The target was a carrier domain-containing protein from Micromonospora, possibly a single domain of it: MPTRPELESMLTRLWSEKLNVTPIGVEDNFFALGGDSLLAADLLMDLYDRLGVEVDAAVLFLKPTIAELVDEVLAS

The starting binder was an antibody Fv: VH: QVQLVQSGAEVKKPGASVKVSCKAFGYTFRNYLIHWVRQAPGQGLEWVGWIYPREGLTNYAQKFQGRVTMTRDTSISTAYMELSRLRSDDTAVYYCARAIVPVVALGIWGQGTMVTVSS VL: DIQMTQSPSSVSASVGDRVTIACRASESFRNKFNWYQQRPGKAPQLLIYALIILVSGVPSRFSGSGSGTDFTLTINSLQPEDFATYYCQQDDGFFFTFGGGTKLEIK

Backbone model:
């Protein structure tokens, strides 16, 4: 399991790639930056491919920031 | 094998309450929402609400607000749906369901629990 | 509050036919459209999610399409096991709404 800084760095890169936005802050809301359910699914697939961690996509709607998603991944 | 197993059929009188259980197997229960969907005989599917087991956070369809309570016991990987002040039109099969990775679409369903409210 | 209108309510067709089932949402939304199959006496099963993506194991004769508020499920070359009721569903990650269903009867 990567550390919090490593997860934040990885997710910042994934957010930026999926949304085509820079810079990305760890408190930025995925959907406010133009994310949608298809981009969310693609992001979570990449997360599974990299870490083997499954997160219910609905959780991203409840917890739409990098910081919150890191909390969910570390709590897995 | 990811599986949801529900409690057995219930027969209730109008005005009573019913509590249906849904036990999860084969995955980390706290990580996924559990949805409840009902189907009256010969009718379509009706979403009741969901619970997020990690936090106990719930969200109910407006029609059921005030009559439905969803709870869980993470120590036994079990979700519950309680419907109060039952009436004859609450007669239905009640399903629990879970999303599949990576989407919110409901890919895993329990076998259903028939609740009959006799008038 | 999004409502889903599904049509037709039932359809009768022969093995080998091409069948199209329509669903219309009361509001436009981004690709949050799913299709379910329910065989008599069984729990529903997810067929298609995110508008067009087939669940693993679903035959390629099933396909989804659509945009805006109008969405379709197509079955190419209908098989006997496709006798079932089909439901469309909108989800926004927070609320879930099902269409009224289309019962597919095999002649």
């Amino acid at each position: 399991m990567p550390t919090r800084p490593e997860l934040e760095s990885m997710l910042t890169r994934l957010w930026s790639e999926k949304l085509n936005v820079t810079p990305i802050g760890v408190e930025d809301n995925f959907f406010a930056l133009g994310g949608d359910s298809l981009l969310a699914a693609d992001l979570l697939m990449d997360l599974y491919d990299r870490l083997g961690v499954e997160v219910d996509a609905a959780v991203l709607f409840l917890k739409p920031t990098i910081a919150e998603l890191v909390d969910e991944v570390l709590a897995s | 094998q990811v599986q949801l197993v529900q409690s057995g059929a219930e027969v209730k009188k109008p005005g009573a309450s019913v509590k249906v259980s849904c036990k999860a197997f084969g995955y980390t229960f706290r990580n996924y929402l559990i949805h409840w969907v009902r189907q009256a005989p010969g009718q379509g599917l009706e979403w009741v609400g969901w619970i997020y087991p990690r936090e106990g956070l719930t969200n109910y369809a407006q029609k059921f607000q005030g009559r439905v309570t969803m709870t869980r016991d993470t120590s036994i990987s079990t979700a519950y749906m309680e419907l109060s002040r039952l009436r004859s039109d609450d007669t239905a099969v009640y399903y629990c369901a879970r999303a599949i990775v990576p989407v919110v679409a409901l890919g895993i369903w329990g076998q259903g629990t028939m609740v009959t409210v006799s008038s | 509050d999004i409502q889903m209108t599904q049509s037709p309510s039932s359809v009768s067709a022969s093995v080998g036919d091409r069948v199209t089932i329509a669903c219309r949402a009361s509001e436009s939304f981004r690709n949050k459209f799913n299709w379910y199959q329910q065989r008599p006496g069984k729990a529903p099963q997810l067929l298609i999610y995110a508008l067009i993506i087939l669940v693993s194991g679903v035959p390629s004769r099933f396909s989804g399409s659509g945009s805006g508020t109008d969405f379709t499920l197509t079955i190419n070359s209908l098989q006997p096991e496709d006798f079932a009721t089909y439901y469309c569903q909108q989800d926004d990650g927070f609320f879930f709404t099902f269409g009224g269903g289309t019962k597919l009867e095999i002649k």

The site combined helical surface, including target A41, M45, A58 and L62, with a loop bearing target E54 and D56. At the start, heavy CDR1 lay along that loop, heavy CDR2 met target V59, L62, K63 and E72, and heavy CDR3 reached across to target A41 and M45. The light chain touched target D36 to L38, F61 and L62. Numbering runs sequentially along each chain and follows no antibody scheme. All structures and binding changes here were computed, with nothing measured in the lab. Each step altered the best design so far, called the current lead.

The first step was heavy R54->V, at a CDR2 arginine that formed a salt bridge with target E72. The variant was predicted to associate with the target less readily than the current lead and was dropped. It could not be placed reliably on the target, so its contacts were unknown. Valine is short and uncharged, which made loss of the salt bridge the likely cost.

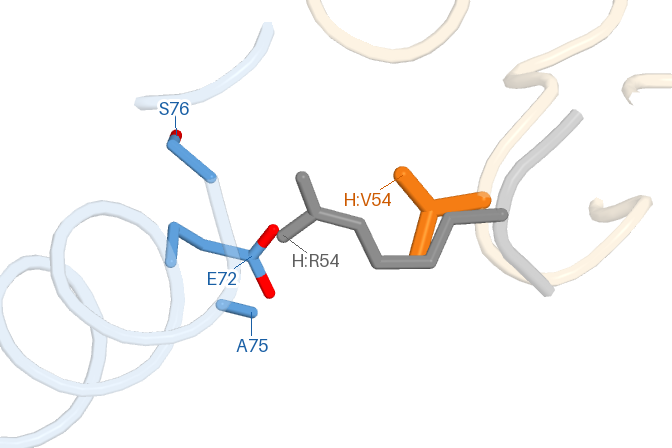
Heavy R54->V is shown with the old side chain in gray, the new one in orange, and target E72, A75 and S76 in blue. Each close-up shows one of several predicted models, with close polar atoms joined by dashes; the description keeps to bonds found in a majority of the models.

Next came heavy V103->Y in CDR3, where the valine only grazed target A41 and A57. Given this mutation, the binder was expected to bind worse, and the valine stayed. No dependable model of the complex emerged. A position that makes little contact may still have little room, and the ring may have been too large here.

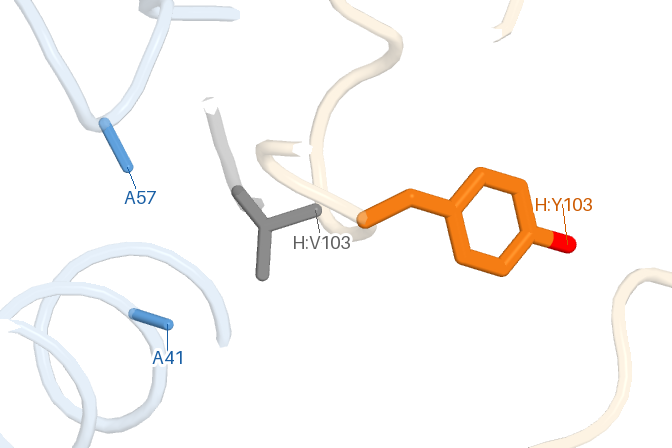
Heavy V103->Y is shown beside target A41 and A57.

Heavy R54->Y returned to the arginine paired with target E72. Predicted affinity fell sharply, so the current lead stood. The variant's position on the target was uncertain. Tyrosine offers more reach than valine and can hydrogen bond, but neither carries a positive charge, which suggested that charge mattered at this position.

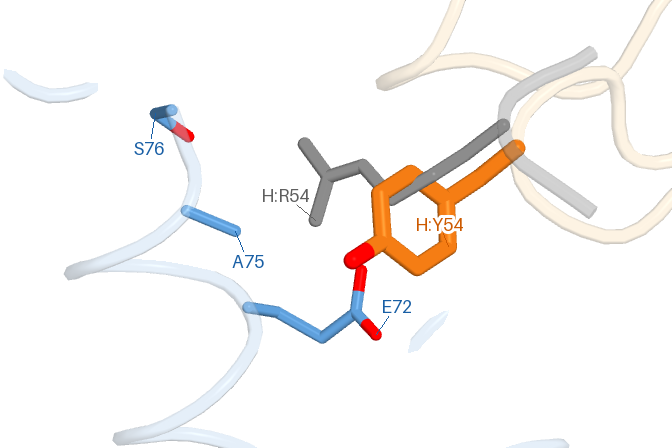
Heavy R54->Y appears with target E72, A75 and S76.

The next step paired heavy N31->D in CDR1 with heavy V104->Q in CDR3. The asparagine had brushed target E54, D56, V59 and S76, while the valine rested against target A57 and A58. The prediction placed the pair far below the current lead, and neither was kept. Without a trustworthy structure, two explanations remained open: aspartate brought negative charge toward an acidic loop, and glutamine brought a longer, polar side chain toward two alanines.

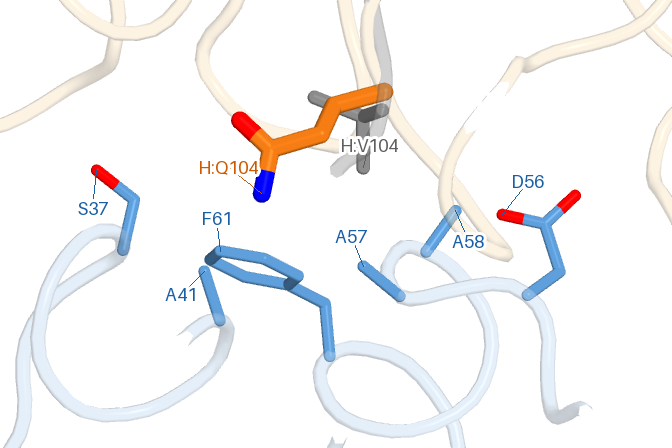
Heavy V104->Q, laid onto the earlier design's pose, is shown with target residues including A57, A58 and F61.

Heavy Y52->I and heavy E55->S were tried together in CDR2. The tyrosine lay against target V59 and E72 and hydrogen bonded to the latter. The glutamate formed a salt bridge with target K63, though it also sat near the like charge of target E72. Placed in the current lead, the mutations shifted predicted binding strongly for the worse and were discarded. No clear binding arrangement was found. Losing the ring, its hydrogen bond and the salt bridge may together have outweighed any relief from repulsion.

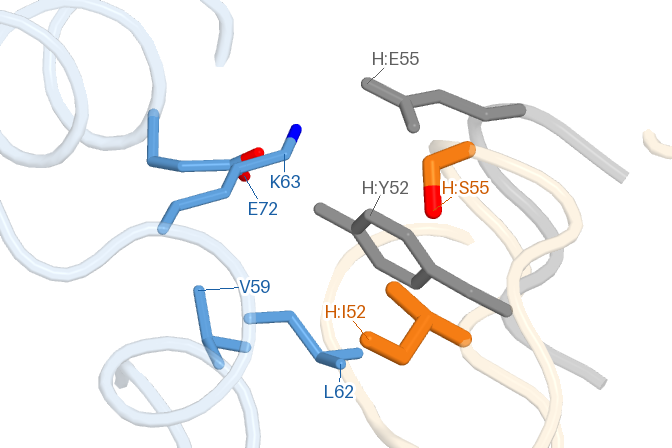
Heavy Y52->I and heavy E55->S are drawn with target V59, L62, K63 and E72.

Light G93->I changed a CDR3 glycine that made only glancing contact with target A58 and F61. In the prediction, this variant performed better than the current lead and took its place. The isoleucine nestled against target A58, F61 and L62. Glycine has no side chain to cover such a nonpolar patch, so the gain probably came from burying more hydrophobic surface.

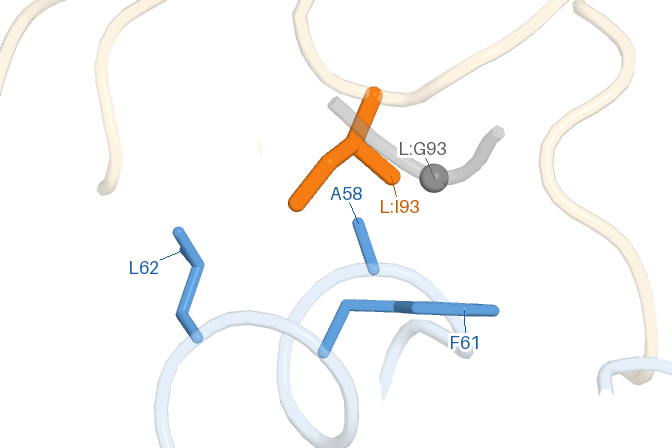
Light G93->I is shown with target A58, F61 and L62.

With light I93 in place, the next mutation was heavy N31->Q. In this lead, the asparagine hydrogen bonded to the backbone of target E54, and its own backbone bonded to that of target D56. The variant was predicted to associate far less readily and was set aside. Its modelled placement was too doubtful to read contacts from. Glutamine carries the same amide one carbon farther out, so the loss suggested a need for exact reach.

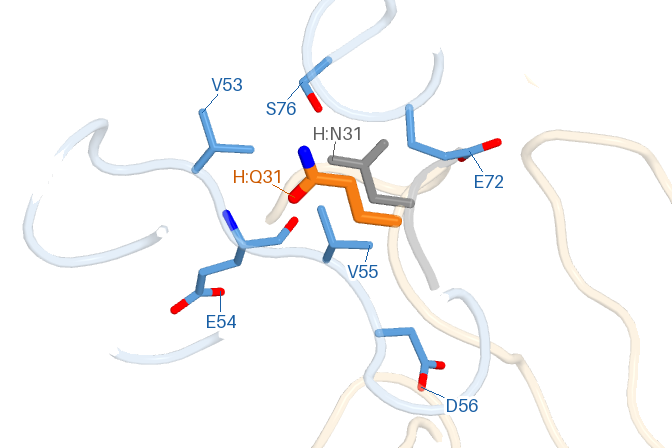
Heavy N31->Q, laid onto the earlier design's pose, appears with target V53 to D56, E72 and S76.

Heavy Y52->F was then combined with heavy V101->I. The tyrosine touched target V59 and E72, with a hydrogen bond to the latter, and the CDR3 valine leaned on target E54. With both mutations, the binder was expected to bind far worse, and the current lead was retained. The complex could not be modelled with confidence. Phenylalanine lacks the hydroxyl for that hydrogen bond, as isoleucine had earlier, but crowding at heavy position 101 could also have contributed.

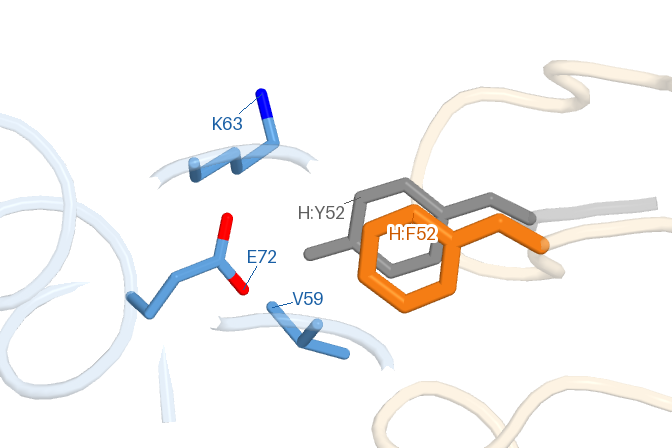
Heavy Y52->F is drawn beside target V59, K63 and E72.

Another step introduced heavy L33->K and heavy P102->K. The CDR1 leucine contacted target A58 and made a backbone hydrogen bond to target D56, while the CDR3 proline sat on target A41 and M45. Computed affinity went steeply down, and both mutations were dropped. No reliable bound structure was obtained. Both original side chains faced nonpolar surface, where burying a lysine's charge would probably be costly.

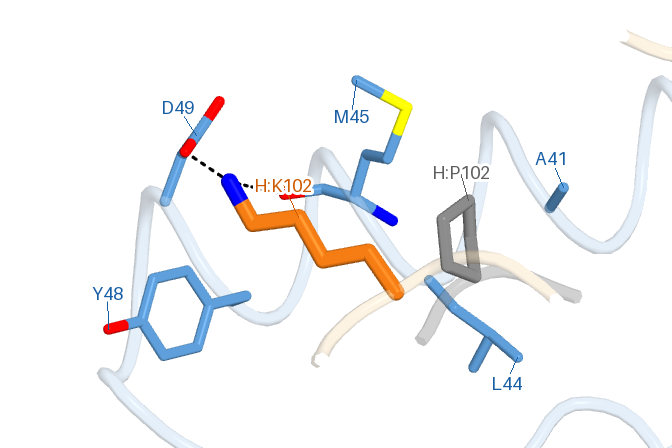
Heavy P102->K is shown with target A41, L44, M45, Y48 and D49.

Heavy P102->Y changed only that proline, again at its contact with target A41 and M45. The prediction put this variant far above the current lead, and it was carried forward. Tyrosine kept both contacts and added target L44, while nearby heavy V104 gained contact with target F61. The broad ring probably covered this hydrophobic helix face more fully, and removing proline may also have let the loop settle differently.

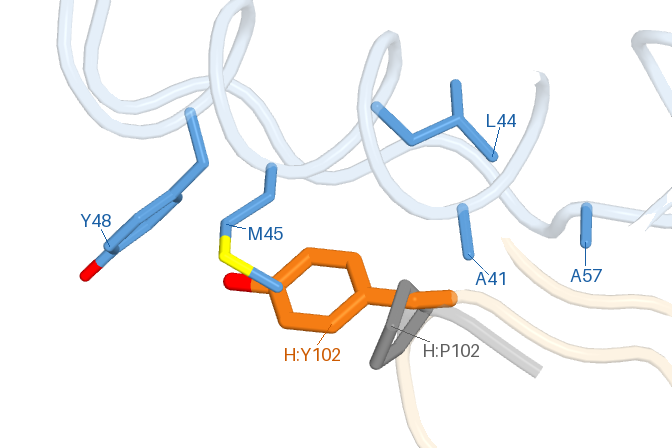
Heavy P102->Y appears with target A41, L44, M45, Y48 and A57.

Light I93->W replaced the isoleucine lying against target A58, F61 and L62. In the current lead, it left predicted binding about where it was, so isoleucine stayed. Tryptophan contacted target F61 and L62 but no longer A58. Heavy L57 picked up target L62 as light F94 lost it, and heavy V104 lost target F61. The larger hydrophobic side chain seemed to trade contacts without a net benefit.

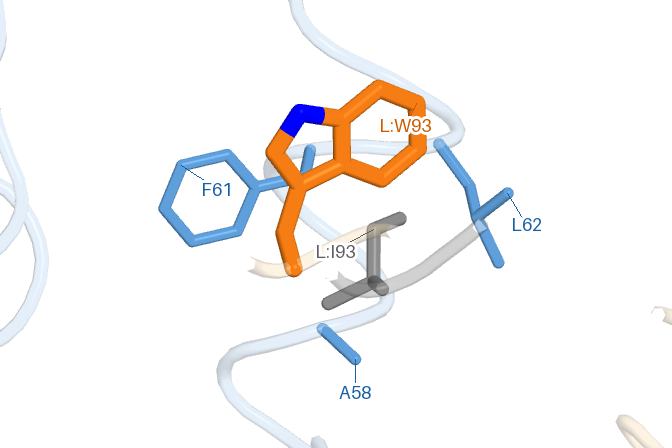
Light I93->W is drawn with target A58, F61 and L62.

Heavy Y102->P was next paired with light F33->L. The tyrosine covered target A41, L44 and M45, whereas the CDR1 phenylalanine had no consistent contact with the target. The variant was predicted to perform far worse than the current lead and was not kept. Proline reached only target A41 and M45, the leucine made no lasting contact, and heavy N31 lost its backbone bond to target D56. Removing the tyrosine was a plausible cause, although this step could not separate the two mutations.

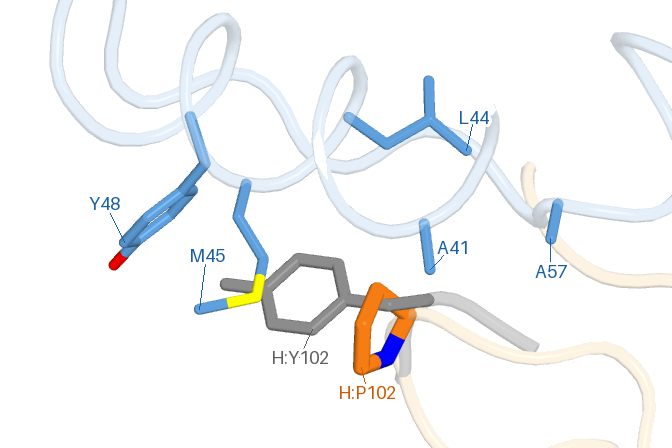
Heavy Y102->P is shown beside target A41, L44, M45, Y48 and A57.

Heavy P53->T and light K32->G followed. The CDR2 proline made no regular contact with the target, and the CDR1 lysine by now only skimmed target S37. This variant was predicted to associate more readily and became the current lead, with both mutations retained. Neither new residue engaged the target consistently. Elsewhere, heavy L33 gained packing against target D56, and heavy R54 lost a hydrogen bond to the backbone of target A75. These contacts did not explain the gain, and neither mutation could be credited alone.

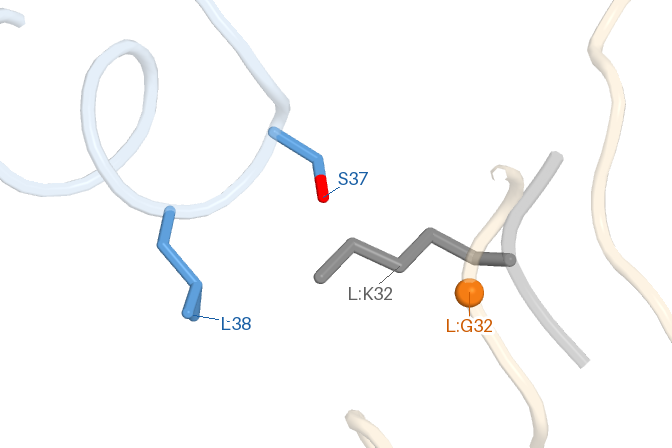
Light K32->G appears with target S37 and L38.

Heavy Y102->P was then made by itself, in a lead whose tyrosine touched target A41, L44, M45 and Y48. Given the proline, the binder was expected to bind worse, so tyrosine remained. Contact at this position shrank to target A41 and M45. Heavy Y32 lost its packing against target E54, as did heavy V104 against target F61, although heavy R54 and V101 gained packing against target E72 and E54, respectively. This isolated reversal supported the idea that the ring's wider coverage was useful.

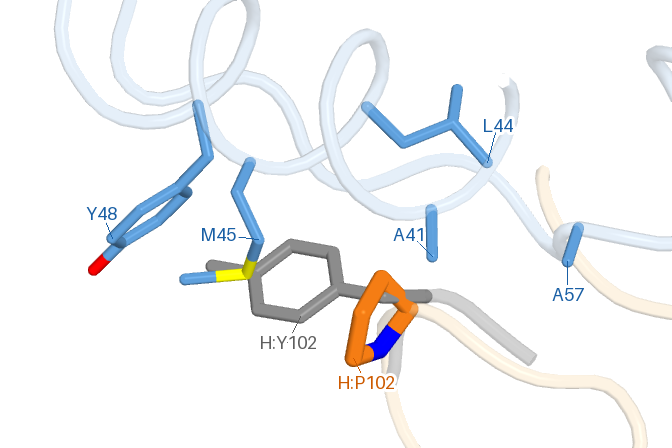
Heavy Y102->P is drawn with target A41, L44, M45, Y48 and A57.

Heavy E55->D shortened the acidic side chain that paired with target K63 and sat near target E72. Predicted affinity was essentially flat, and the current lead kept its glutamate. Aspartate preserved the salt bridge without the close approach to target E72, and heavy V101 gained contact with target E54. Either acid appeared to serve, suggesting that the nearby like charge had cost little.

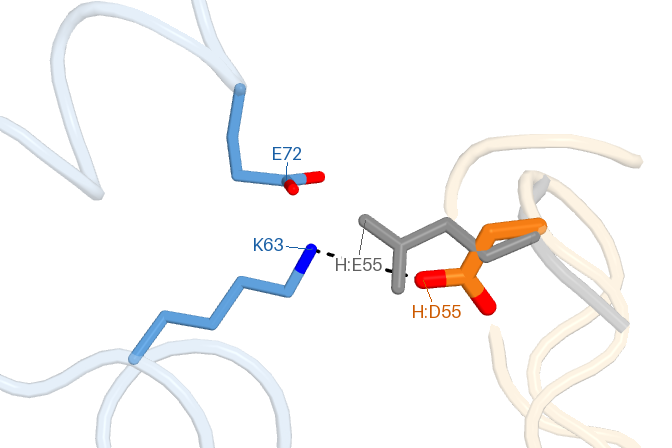
Heavy E55->D is shown with target K63 and E72.

Heavy R30->V and heavy Y32->Q were made together in CDR1. The arginine hydrogen bonded to the backbone of target A75, while the tyrosine lay across target E54 and D56 and hydrogen bonded to the former. The prediction ranked the pair far below the current lead, and it was discarded. Valine scarcely reached target A75, and glutamine kept only the packing against target D56. Heavy V104 lost target F61 and light I93 lost target L62. New packing by heavy N31, Y52 and R54, and less repulsion at heavy E55, apparently did not compensate. The missing hydrogen bonds probably mattered, though each mutation's share was unknown.

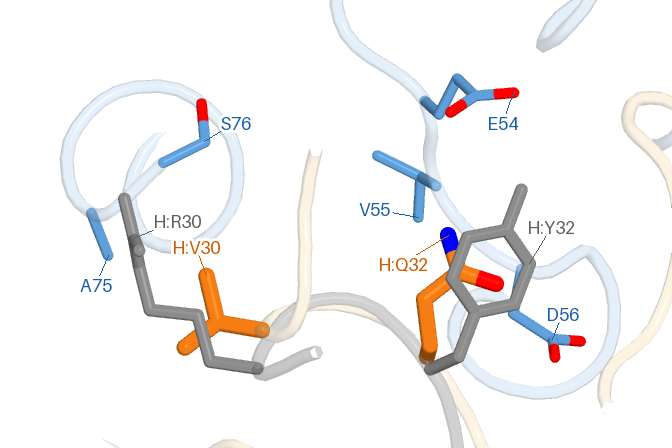
Heavy Y32->Q and heavy R30->V appear with target E54, V55, D56, A75 and S76.

Heavy R30->A was combined with heavy L33->D. The arginine bonded to the backbone of target A75, and the leucine rested on target D56 and A58, with a backbone hydrogen bond to the former. Placed in the current lead, the pair caused a large unfavorable shift in predicted binding and was left out. The model gave no dependable placement. Alanine could not replace arginine's side-chain hydrogen bond, and aspartate would put negative charge beside target D56, so either might have contributed.

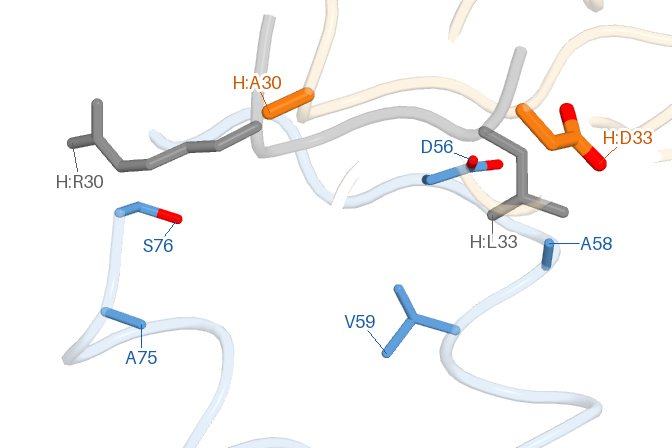
Heavy L33->D and heavy R30->A are drawn with target D56, A58, V59, A75 and S76.

The best design overall carried light G93->I, heavy P102->Y, heavy P53->T and light K32->G. It ranked far above the start in predicted binding, and its interface was modelled with confidence.

Its sequence was: VH: QVQLVQSGAEVKKPGASVKVSCKAFGYTFRNYLIHWVRQAPGQGLEWVGWIYTREGLTNYAQKFQGRVTMTRDTSISTAYMELSRLRSDDTAVYYCARAIVYVVALGIWGQGTMVTVSS VL: DIQMTQSPSSVSASVGDRVTIACRASESFRNGFNWYQQRPGKAPQLLIYALIILVSGVPSRFSGSGSGTDFTLTINSLQPEDFATYYCQQDDIFFFTFGGGTKLEIK

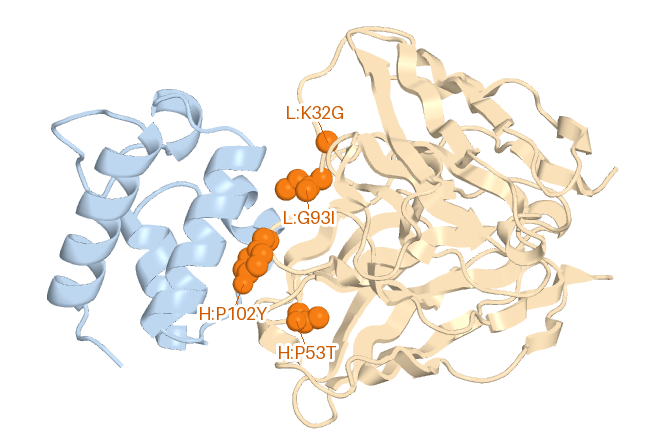
The whole final complex is shown with the target in pale blue, the binder in pale orange, and side chains that differ from the start as orange spheres.

Against this target, the predictions favored covering the hydrophobic helical surface. The clearest cases were tyrosine at heavy 102, over target A41, L44, M45 and Y48, and a substantial nonpolar side chain at light 93, where isoleucine met target A58, F61 and L62 and tryptophan did about as well. Heavy W50, heavy V104 and light F94 completed that packing.

Around it, the predictions favored closely matched polar partners: a positive charge at heavy 54 for target E72, the short amide of heavy N31 for the backbone of target E54, and either acid at heavy 55 for target K63. Paired mutations gave less direct support for keeping the hydrogen-bonding side chains of heavy R30, Y32 and Y52, and the nonpolar side chains of heavy L33 and V104. The predictions argued against removing the charge at heavy 54, lengthening heavy 31, returning proline to heavy 102 or putting a bulky ring at heavy 103. More tentatively, they disfavored new acids beside target E54 and D56, and charged or strongly polar side chains over the hydrophobic patches.